Changing an antibody Fv against TusD

The target is the sulfurtransferase complex subunit TusD from Thalassotalea.

Target sequence: MKTIAVMITSSPLSNLTATSIALVEQLAARYDTEVIGVFFYQEGALNASASTAIPADEYQTIKQWQTLHQAHSIPLHLCITAAEKRGLSDDWQDSTNILPEFTVSGLGEFVSLYSAADQVIQL

Starting Fv, numbered sequentially along each chain: VH: EVQLVESGGGLVQPGGSLRLSCAASEFYVSDREMSWVRQAPGKGLEWVSVIYFSGSIYYADSVKGRFTISRDNSKNTLYLQMNSLRAEDTGVYYCARLFKNAFLYWGQGTLVTVSS VL: DIQMTQSPSSLSASVGDRVTITCQASQDISNYLNWYQQKPGKAPKLLIFDADYLLTGVPSRFSASGSGTDFTFTISSLQPEDIATYYCHQYYSNRWTFGQGTRLEIK

This is the structural model for those sequences.
């Protein structure tokens, strides 16, 4: 059993993110690998925004992450430092603009989590 | 390496309560589906309960209403609260982590004996 | 609940023999069935996912097949270390059940 962490540093509007979602889906279908999580850093933090509005006739990046989370039990990890730099916060007076499927971590904990994998893949 | 270590088993009278613990290493219990499976002495395996990644919980009919599965992410520990214990609850209780709806990782088990 | 019936309940065979164990579900469970090995005094060990997928690292003498209600587990050439009890497990419903087990002994 090989464990894999997938690092996302591209925005939800990037074609690279769509490619990364397809990769995660393919890895999650394998019996010889375990995706321990998808890790959102840098511009990738924007994938966790509850405020992103993608027209219904375009690629539904956010819905695809939610589907991976629900259907394949893929943890979605967000670095709070990267998120705050981009206007995302998990505690604005008992309110948040971060989607509930994302688990927020401080930078040190975030690094510790993905470093537990046998391999880290970044596109 | 993934490790699961159960504790909290012991001797208890019928009608009593026990709480089993399962300490996990190398992964976070909140990141994975976790389950309890038991085995009476000399008998087969019996699934007890599962907690899914999403937080959804299911129980075997034999324990429903008496047992409660839970997790504490700060302690990285899975629990099984067992109330109103009966003689037929006697057995070894295994903590298991799921992968693709199979019990891929197992603890060593902890013995629960329900006897007068 | 979905009942899983294994046959036989116990079996003795010689080293080198082909061993076949069956598991029958009380309803169609598609391929949502796993196989486990449990050696005496040990926790169970997963061998096969989803009716026929052999877990990496499990010896190739182990195999399985089936779909629907009838499932078969095979050891192509029995080895001394294969002494164990074997279980099938369905996860088709939200109330998972194991077969009663098949105890395998050598000789």
């Amino acid at each position: 059993m090989k464990t894999i962490a997938v690092m996302i540093t591209s925005s939800p509007l990037s074609n690279l993110t769509a490619t990364s979602i397809a990769l995660v889906e393919q890895l999650a279908a394998r019996y010889d690998t375990e995706v321990i999580g998808v890790f959102f850093y840098q511009e990738g933090a924007l994938n966790a925004s509850a405020s992103t509005a993608i027209p219904a006739d375009e690629y539904q990046t956010i819905k695809q992450w939610q589907t991976l989370h629900q259907a394949h039990s893929i943890p979605l990890h967000l670095c709070i430092t990267a998120a705050e730099k981009r206007g995302l916060s998990d505690d604005w007076q008992d309110s948040t603009n971060i989607l509930p499927e994302f688990t927020v971590s401080g930078l040190g904990e975030f690094v510790s989590l993905y470093s537990a994998a046998d391999q880290v893949i970044q596109l | 390496e993934v490790q699961l270590v159960e504790s909290g088993g012991g001797l208890v009278q019928p009608g009593g309560s026990l709480r089993l613990s399962c300490a996990a290493s190398e992964f976070y219990v909140s990141d994975r589906e976790m389950s309890w499976v038991r085995q009476a002495p000399g008998k087969g395996l019996e699934w007890v309960s599962v907690i899914y990644f999403s937080g959804s919980i299911y129980y075997a009919d034999s324990v429903k209403g008496r047992f409660t599965i839970s997790r504490d992410n700060s302690k990285n520990t899975l629990y099984l609260q067992m109330n109103s214990l009966r003689a037929e609850d006697t057995g070894v209780y295994y903590c298991a982590r799921l992968f693709k709806n199979a019990f891929l990782y197992w603890g060593q088990g902890t013995l629960v004996t329900v006897s007068s | 609940d979905i009942q899983m019936t294994q046959s036989p309940s116990s079996l003795s065979a010689s080293v080198g023999d082909r061993v076949t164990i069956t598991c029958q579900a009380s309803q169609d469970i598609s391929n949502y069935l796993n196989w486990y090995q449990q050696k005496p005094g040990k926790a169970p060990k997963l061998l096969i996912f989803d009716a026929d997928y052999l877990l990496t690292g499990v010896p190739s003498r182990f195999s399985a097949s089936g779909s629907g209600t009838d499932f078969t587990f095979t050891i192509s050439s029995l080895q001394p270390e294969d002494i164990a009890t074997y279980y099938c497990h369905q996860y088709y419903s939200n109330r998972w059940t194991f077969g009663q087990g098949t105890r395998l002994e050598i000789k």

All structures and outcomes here are computed predictions, and none has been measured.

1. VH R97→K changes a CDR-H3 arginine that forms a salt bridge with target E34. The design scores far below the starting Fv, which remains the current lead. The complex can no longer be modelled with confidence. Lysine keeps the charge, so arginine's longer reach or forked hydrogen bonding may matter in this background.

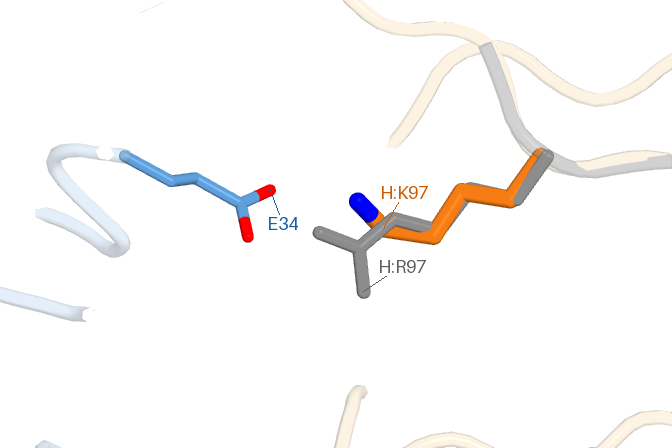
VH R97→K overlaid on the starting pose beside target E34, with the old side chain gray, the new one orange and the target blue. The close-ups each come from a single predicted structure, whose polar contacts are dashed; the description keeps to bonds found in a majority of the models.

2. VH Y28→F / VH F99→Y / VL Y53→W exchanges aromatics that rest, respectively, on target L113, on target M1, Y31 and E34, and on target Y31. The design underperforms in silico and is dropped. No reliable pose emerges. Extra bulk around target Y31 is a possible cause, but the changes cannot be separated.

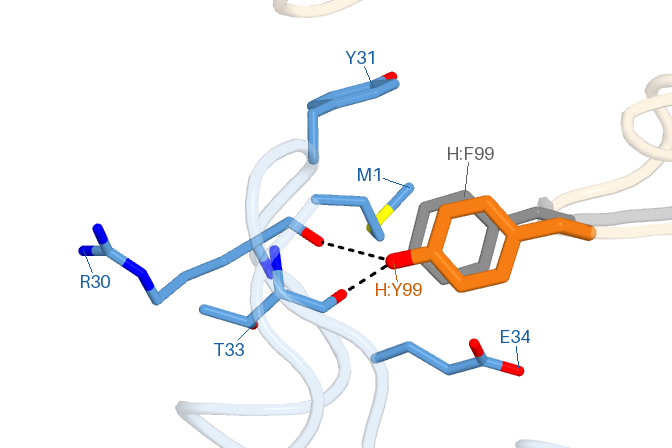
VH F99→Y with target M1, R30, Y31, T33 and E34.

3. VH S56→D puts a charge on a CDR-H2 position with no consistent target contact. It comes out ahead in the prediction and becomes the current lead. The aspartate makes no steady contact either, although VH Y28 now packs against target H77. Any benefit is presumably indirect.

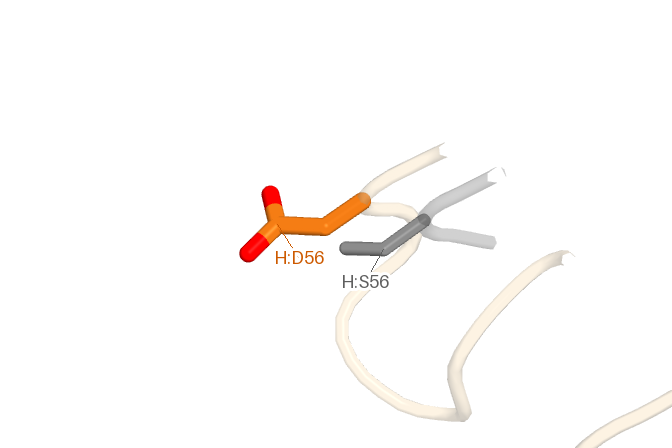
VH S56→D, with no target residue near enough to draw.

4. VH Y28→F / VH F53→L / VL Y32→E changes more aromatics. In the current lead, VH Y28 lies against target H77, E109 and L113 and hydrogen-bonds to E109, VH F53 touches target H69 and S73, and VL Y32 has no stable contact. The combination is predicted to strengthen binding greatly and takes over as the current lead. VH F28 keeps only target L113, VH L53 adds target I74 and P75, and VL E32 stays clear of the target. Branched leucine may fit that loop better than a flat ring, though no change is tested alone.

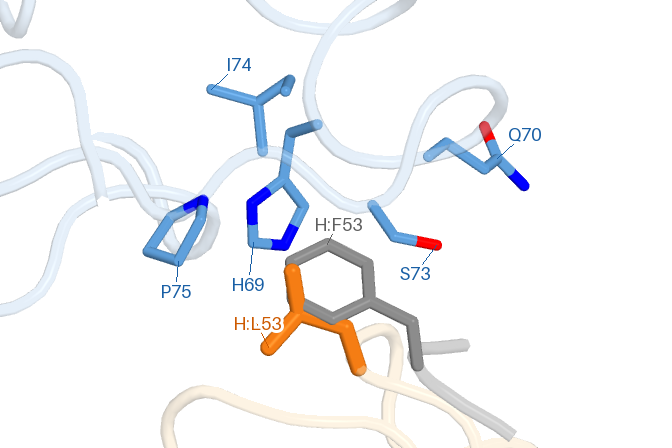
VH F53→L with target H69, Q70, S73, I74 and P75.

5. VH E33→D / VL F49→L shortens a CDR-H1 acid that hydrogen-bonds to target S73 and trims a framework residue lying on target Y31. The design outperforms the current lead in silico by a wide margin and replaces it. Both contacts survive, and VH F99 gains target T33. The smaller side chains may let the Fv settle closer, but the credit belongs to the pair.

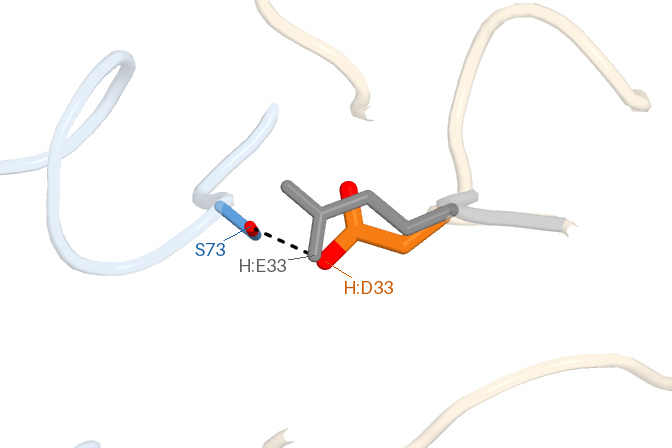
VH E33→D with target S73.

6. VH R32→I / VL Y53→D removes an arginine that salt-bridges target E34, packs on target I36 and hydrogen-bonds to its backbone, along with a tyrosine on target Y31. The result falls far behind in the prediction and is discarded. Its pose is uncertain. Isoleucine cannot supply the arginine's polar bonds and aspartate offers little packing surface, so either could be responsible.

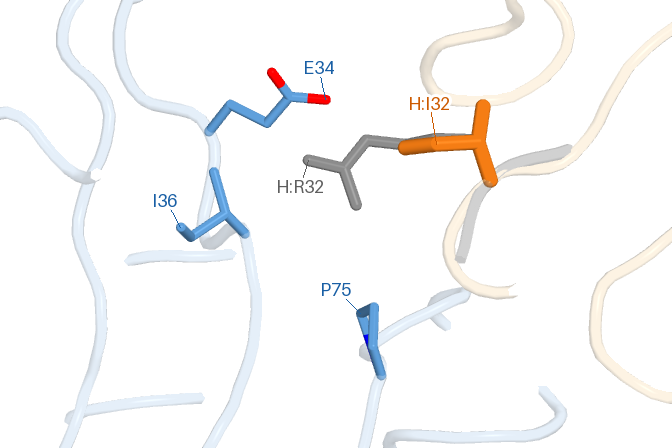
VH R32→I overlaid on the current lead's pose, with target E34, I36 and P75.

7. VL Y53→I alone replaces the CDR-L2 ring that packs against target Y31. This is predicted to weaken binding sharply, so the tyrosine stays. Isoleucine still touches target Y31, but VH F99 loses target T33. Hydrophobicity alone seems insufficient here, and the tyrosine's shape may help seat the neighbouring CDR-H3.

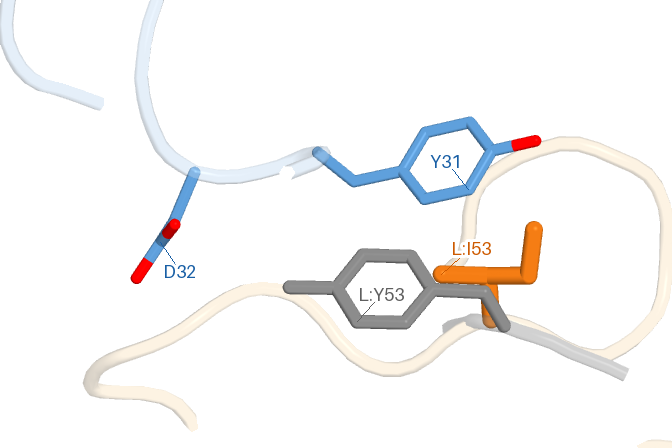
VL Y53→I with target Y31 and D32.

8. VH F28→Y / VH D56→S restores two starting residues, replacing a phenylalanine on target L113 and an aspartate with no steady contact. The design scores level with the current lead, which is kept. VH Y28 holds target L113 and regains its hydrogen bond to target E109, while VH S56 remains out of contact. Unless the effects cancel, neither that bond nor the acid's earlier advantage counts for much now.

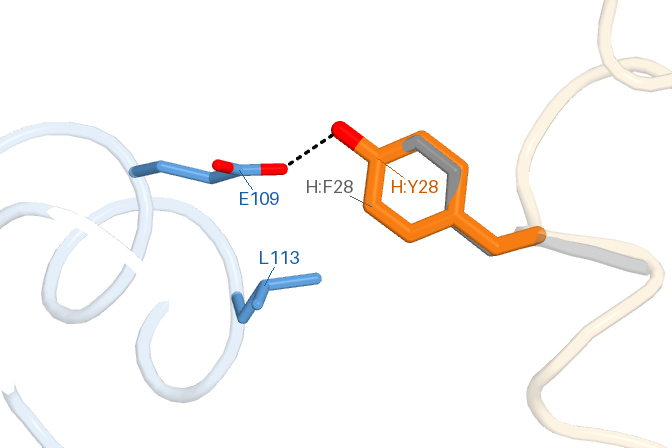
VH F28→Y with target E109 and L113.

9. VH L53→D / VH R97→S / VL L55→E changes the leucine on target H69, S73, I74 and P75, the arginine paired with target E34, and a leucine that grazes target M1. It scores far below the current lead and is set aside. The prediction finds no convincing arrangement. Putting a charge on a largely nonpolar patch and removing a salt bridge are both plausible costs.

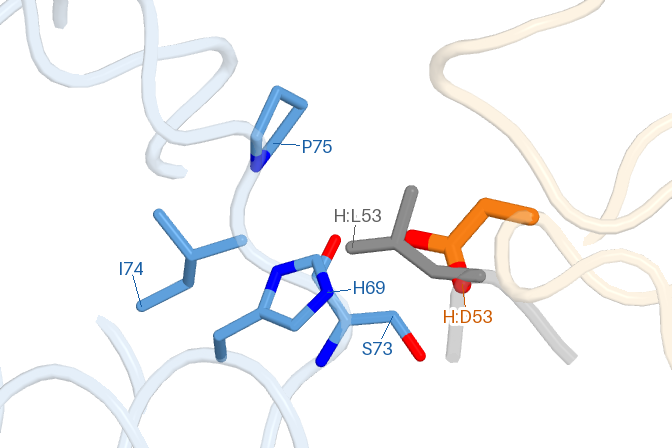
VH L53→D with target H69, S73, I74 and P75.

10. VH D31→G / VL Y53→N / VL T56→R replaces an aspartate that packs on target P75 and hydrogen-bonds to target H77, the tyrosine on target Y31, and a threonine just brushing target D32. The design comes out behind in the prediction and is not kept. Glycine loses the hydrogen bond and hardly reaches target P75, asparagine still meets target Y31, and arginine finds no steady partner. The smaller side chains probably leave the interface less well filled.

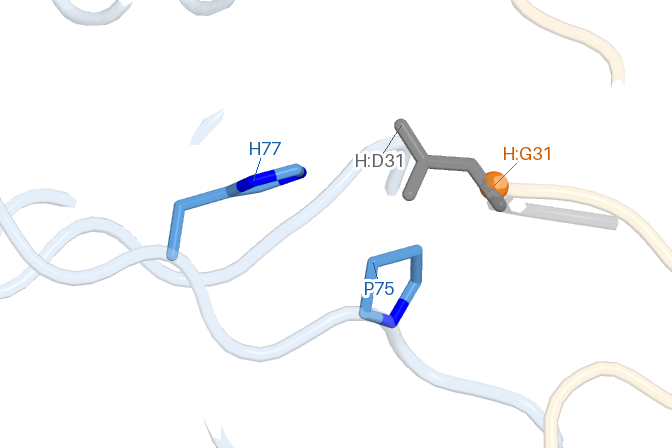
VH D31→G with target P75 and H77.

11. VH F28→L / VH L53→F / VL Y53→D alters the residues on target L113, on target H69, S73, I74 and P75, and on target Y31, respectively. In silico it underperforms badly, and the current lead stands. Every position keeps its partners, so the contacts do not explain the drop. Design 7 makes the loss of VL Y53 a suspect. VH F53 also reaches the same residues as leucine here, so extra reach is a doubtful explanation for design 4.

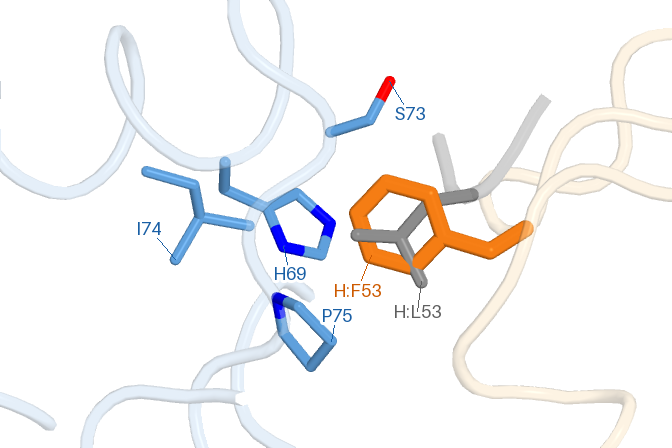
VH L53→F with target H69, S73, I74 and P75.

12. VH D31→Y / VL L49→M swaps the aspartate on target P75 and H77 and the leucine on target Y31. Predicted binding is essentially unchanged, and neither change is adopted. The new tyrosine gives up the hydrogen bond and target P75 but lies against target H77, T103 and L113, while methionine stays on target Y31. Broader packing may make up for the lost polar contact.

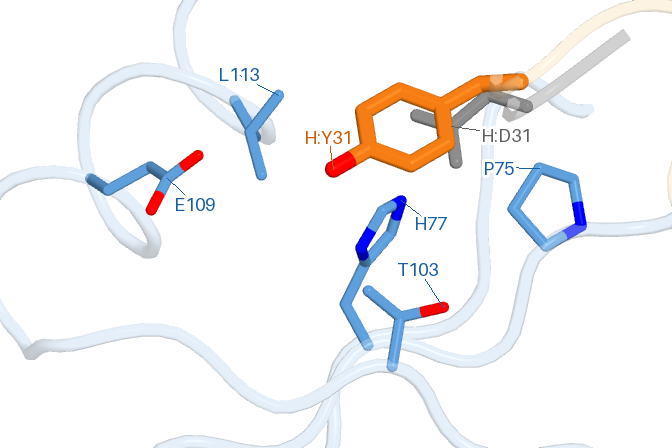
VH D31→Y with target P75, H77, T103, E109 and L113.

13. VH F28→W / VH D31→S / VH F99→W changes the ring on target L113, the aspartate on target P75 and H77, and the ring spanning target M1, Y31, T33 and E34. This design scores below the current lead and is dropped. VH W28 adds target E109, but VH S31 keeps only target P75 and VH W99 loses target T33. The serine may be too small to engage target H77, or the tryptophans too bulky to sit well.

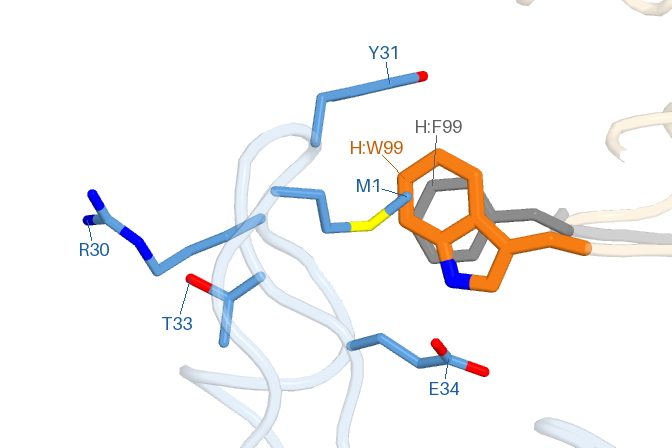
VH F99→W with target M1, R30, Y31, T33 and E34.

14. VH R97→K revisits the salt bridge to target E34, now in the current lead. The two come out about even in the prediction, and arginine is retained. Lysine makes the same salt bridge. The contrast with design 1 suggests that the intervening changes hold the complex well enough for either cation to serve.

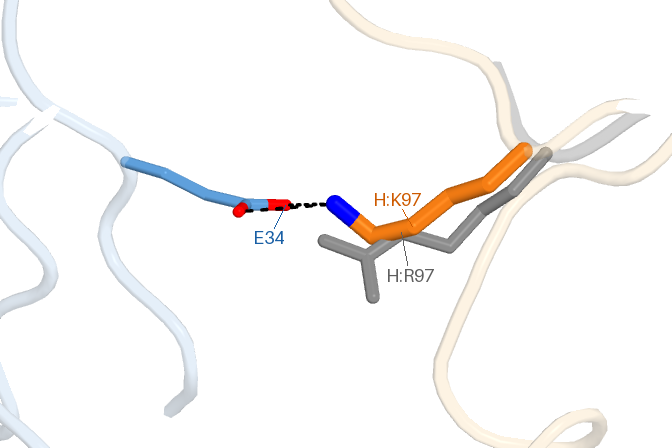
VH R97→K with target E34.

15. VH R97→W / VH K100→Y / VL T56→D replaces the arginine paired with target E34, a lysine that packs on target Y31 and hydrogen-bonds to the backbone of target A28, and the threonine at the edge of target D32. The design underperforms heavily in silico and is rejected. No trustworthy pose remains. Likely contributors are the loss of both CDR-H3 cations and a new acid near the target's aspartate.

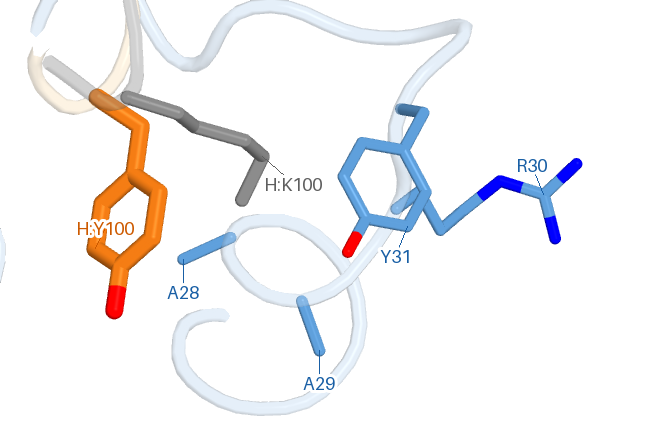
VH K100→Y overlaid on the current lead's pose, with target A28, A29, R30 and Y31.

16. VH D33→Y / VH F99→I / VL Y53→F changes the hydrogen-bond partner of target S73, the ring across target M1, Y31, T33 and E34, and the tyrosine on target Y31. It lands far behind in the prediction, leaving the current lead in place. The Fv cannot be placed with confidence. Crowding at target S73 or poorer packing around target Y31 could be responsible, and the loss of the VL hydroxyl cannot be judged separately.

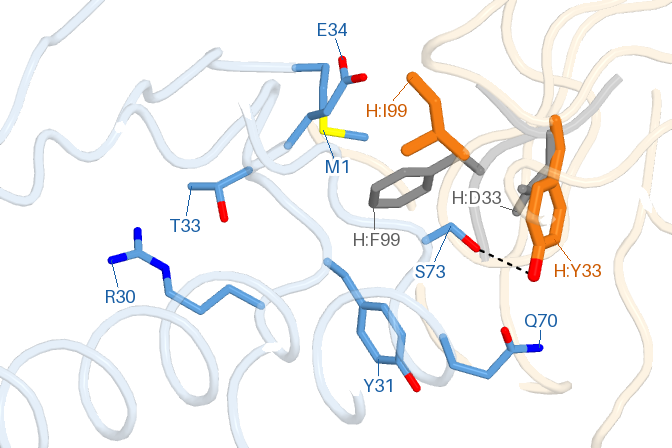
VH F99→I / VH D33→Y with target M1, R30, Y31, T33, E34, Q70 and S73.

The best overall is design 5, which scores far above the start and has a confidently predicted interface. It carries VH Y28→F / VH E33→D / VH F53→L / VH S56→D / VL Y32→E / VL F49→L.

Final Fv: VH: EVQLVESGGGLVQPGGSLRLSCAASEFFVSDRDMSWVRQAPGKGLEWVSVIYLSGDIYYADSVKGRFTISRDNSKNTLYLQMNSLRAEDTGVYYCARLFKNAFLYWGQGTLVTVSS VL: DIQMTQSPSSLSASVGDRVTITCQASQDISNELNWYQQKPGKAPKLLILDADYLLTGVPSRFSASGSGTDFTFTISSLQPEDIATYYCHQYYSNRWTFGQGTRLEIK

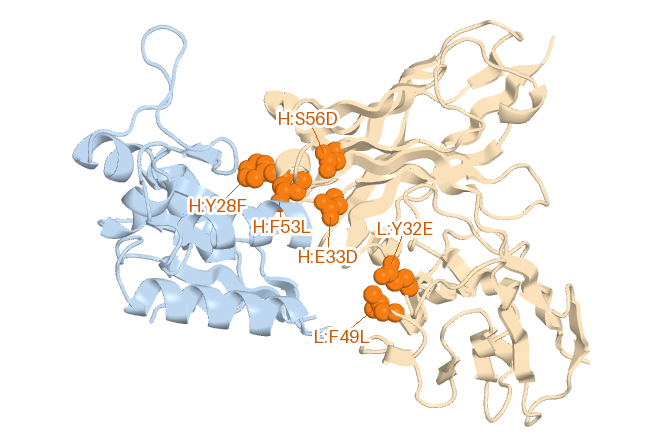
The final complex, with the target pale blue, the Fv pale orange and side chains that differ from the start as orange spheres.

The predictions favor a binder that surrounds target Y31 and pairs target E34 with positive charge. Around target Y31 they favor tyrosine at VL 53, phenylalanine at VH 99 and leucine or methionine at VL 49, with VL D50 and VH K100 adding packing and hydrogen bonds. Target E34 is met by VH R32 and VH R97, with lysine an acceptable substitute at VH 97 only in the improved background.

Along target H69 to P75, the preferred combination has leucine at VH 53 and a short acid at VH 33 for target S73. Target H77 appears to accept either a hydrogen bond from aspartate or packing from tyrosine at VH 31, and target L113 suits phenylalanine or tyrosine at VH 28.

The predictions argue against replacing VL Y53, most directly with isoleucine. They also disfavor removing the cations at target E34, putting an acid at VH 53, shrinking VH 31 and resizing VH F99, although those warnings rest on combined changes. Retained contacts alone do not guarantee that predicted binding holds up.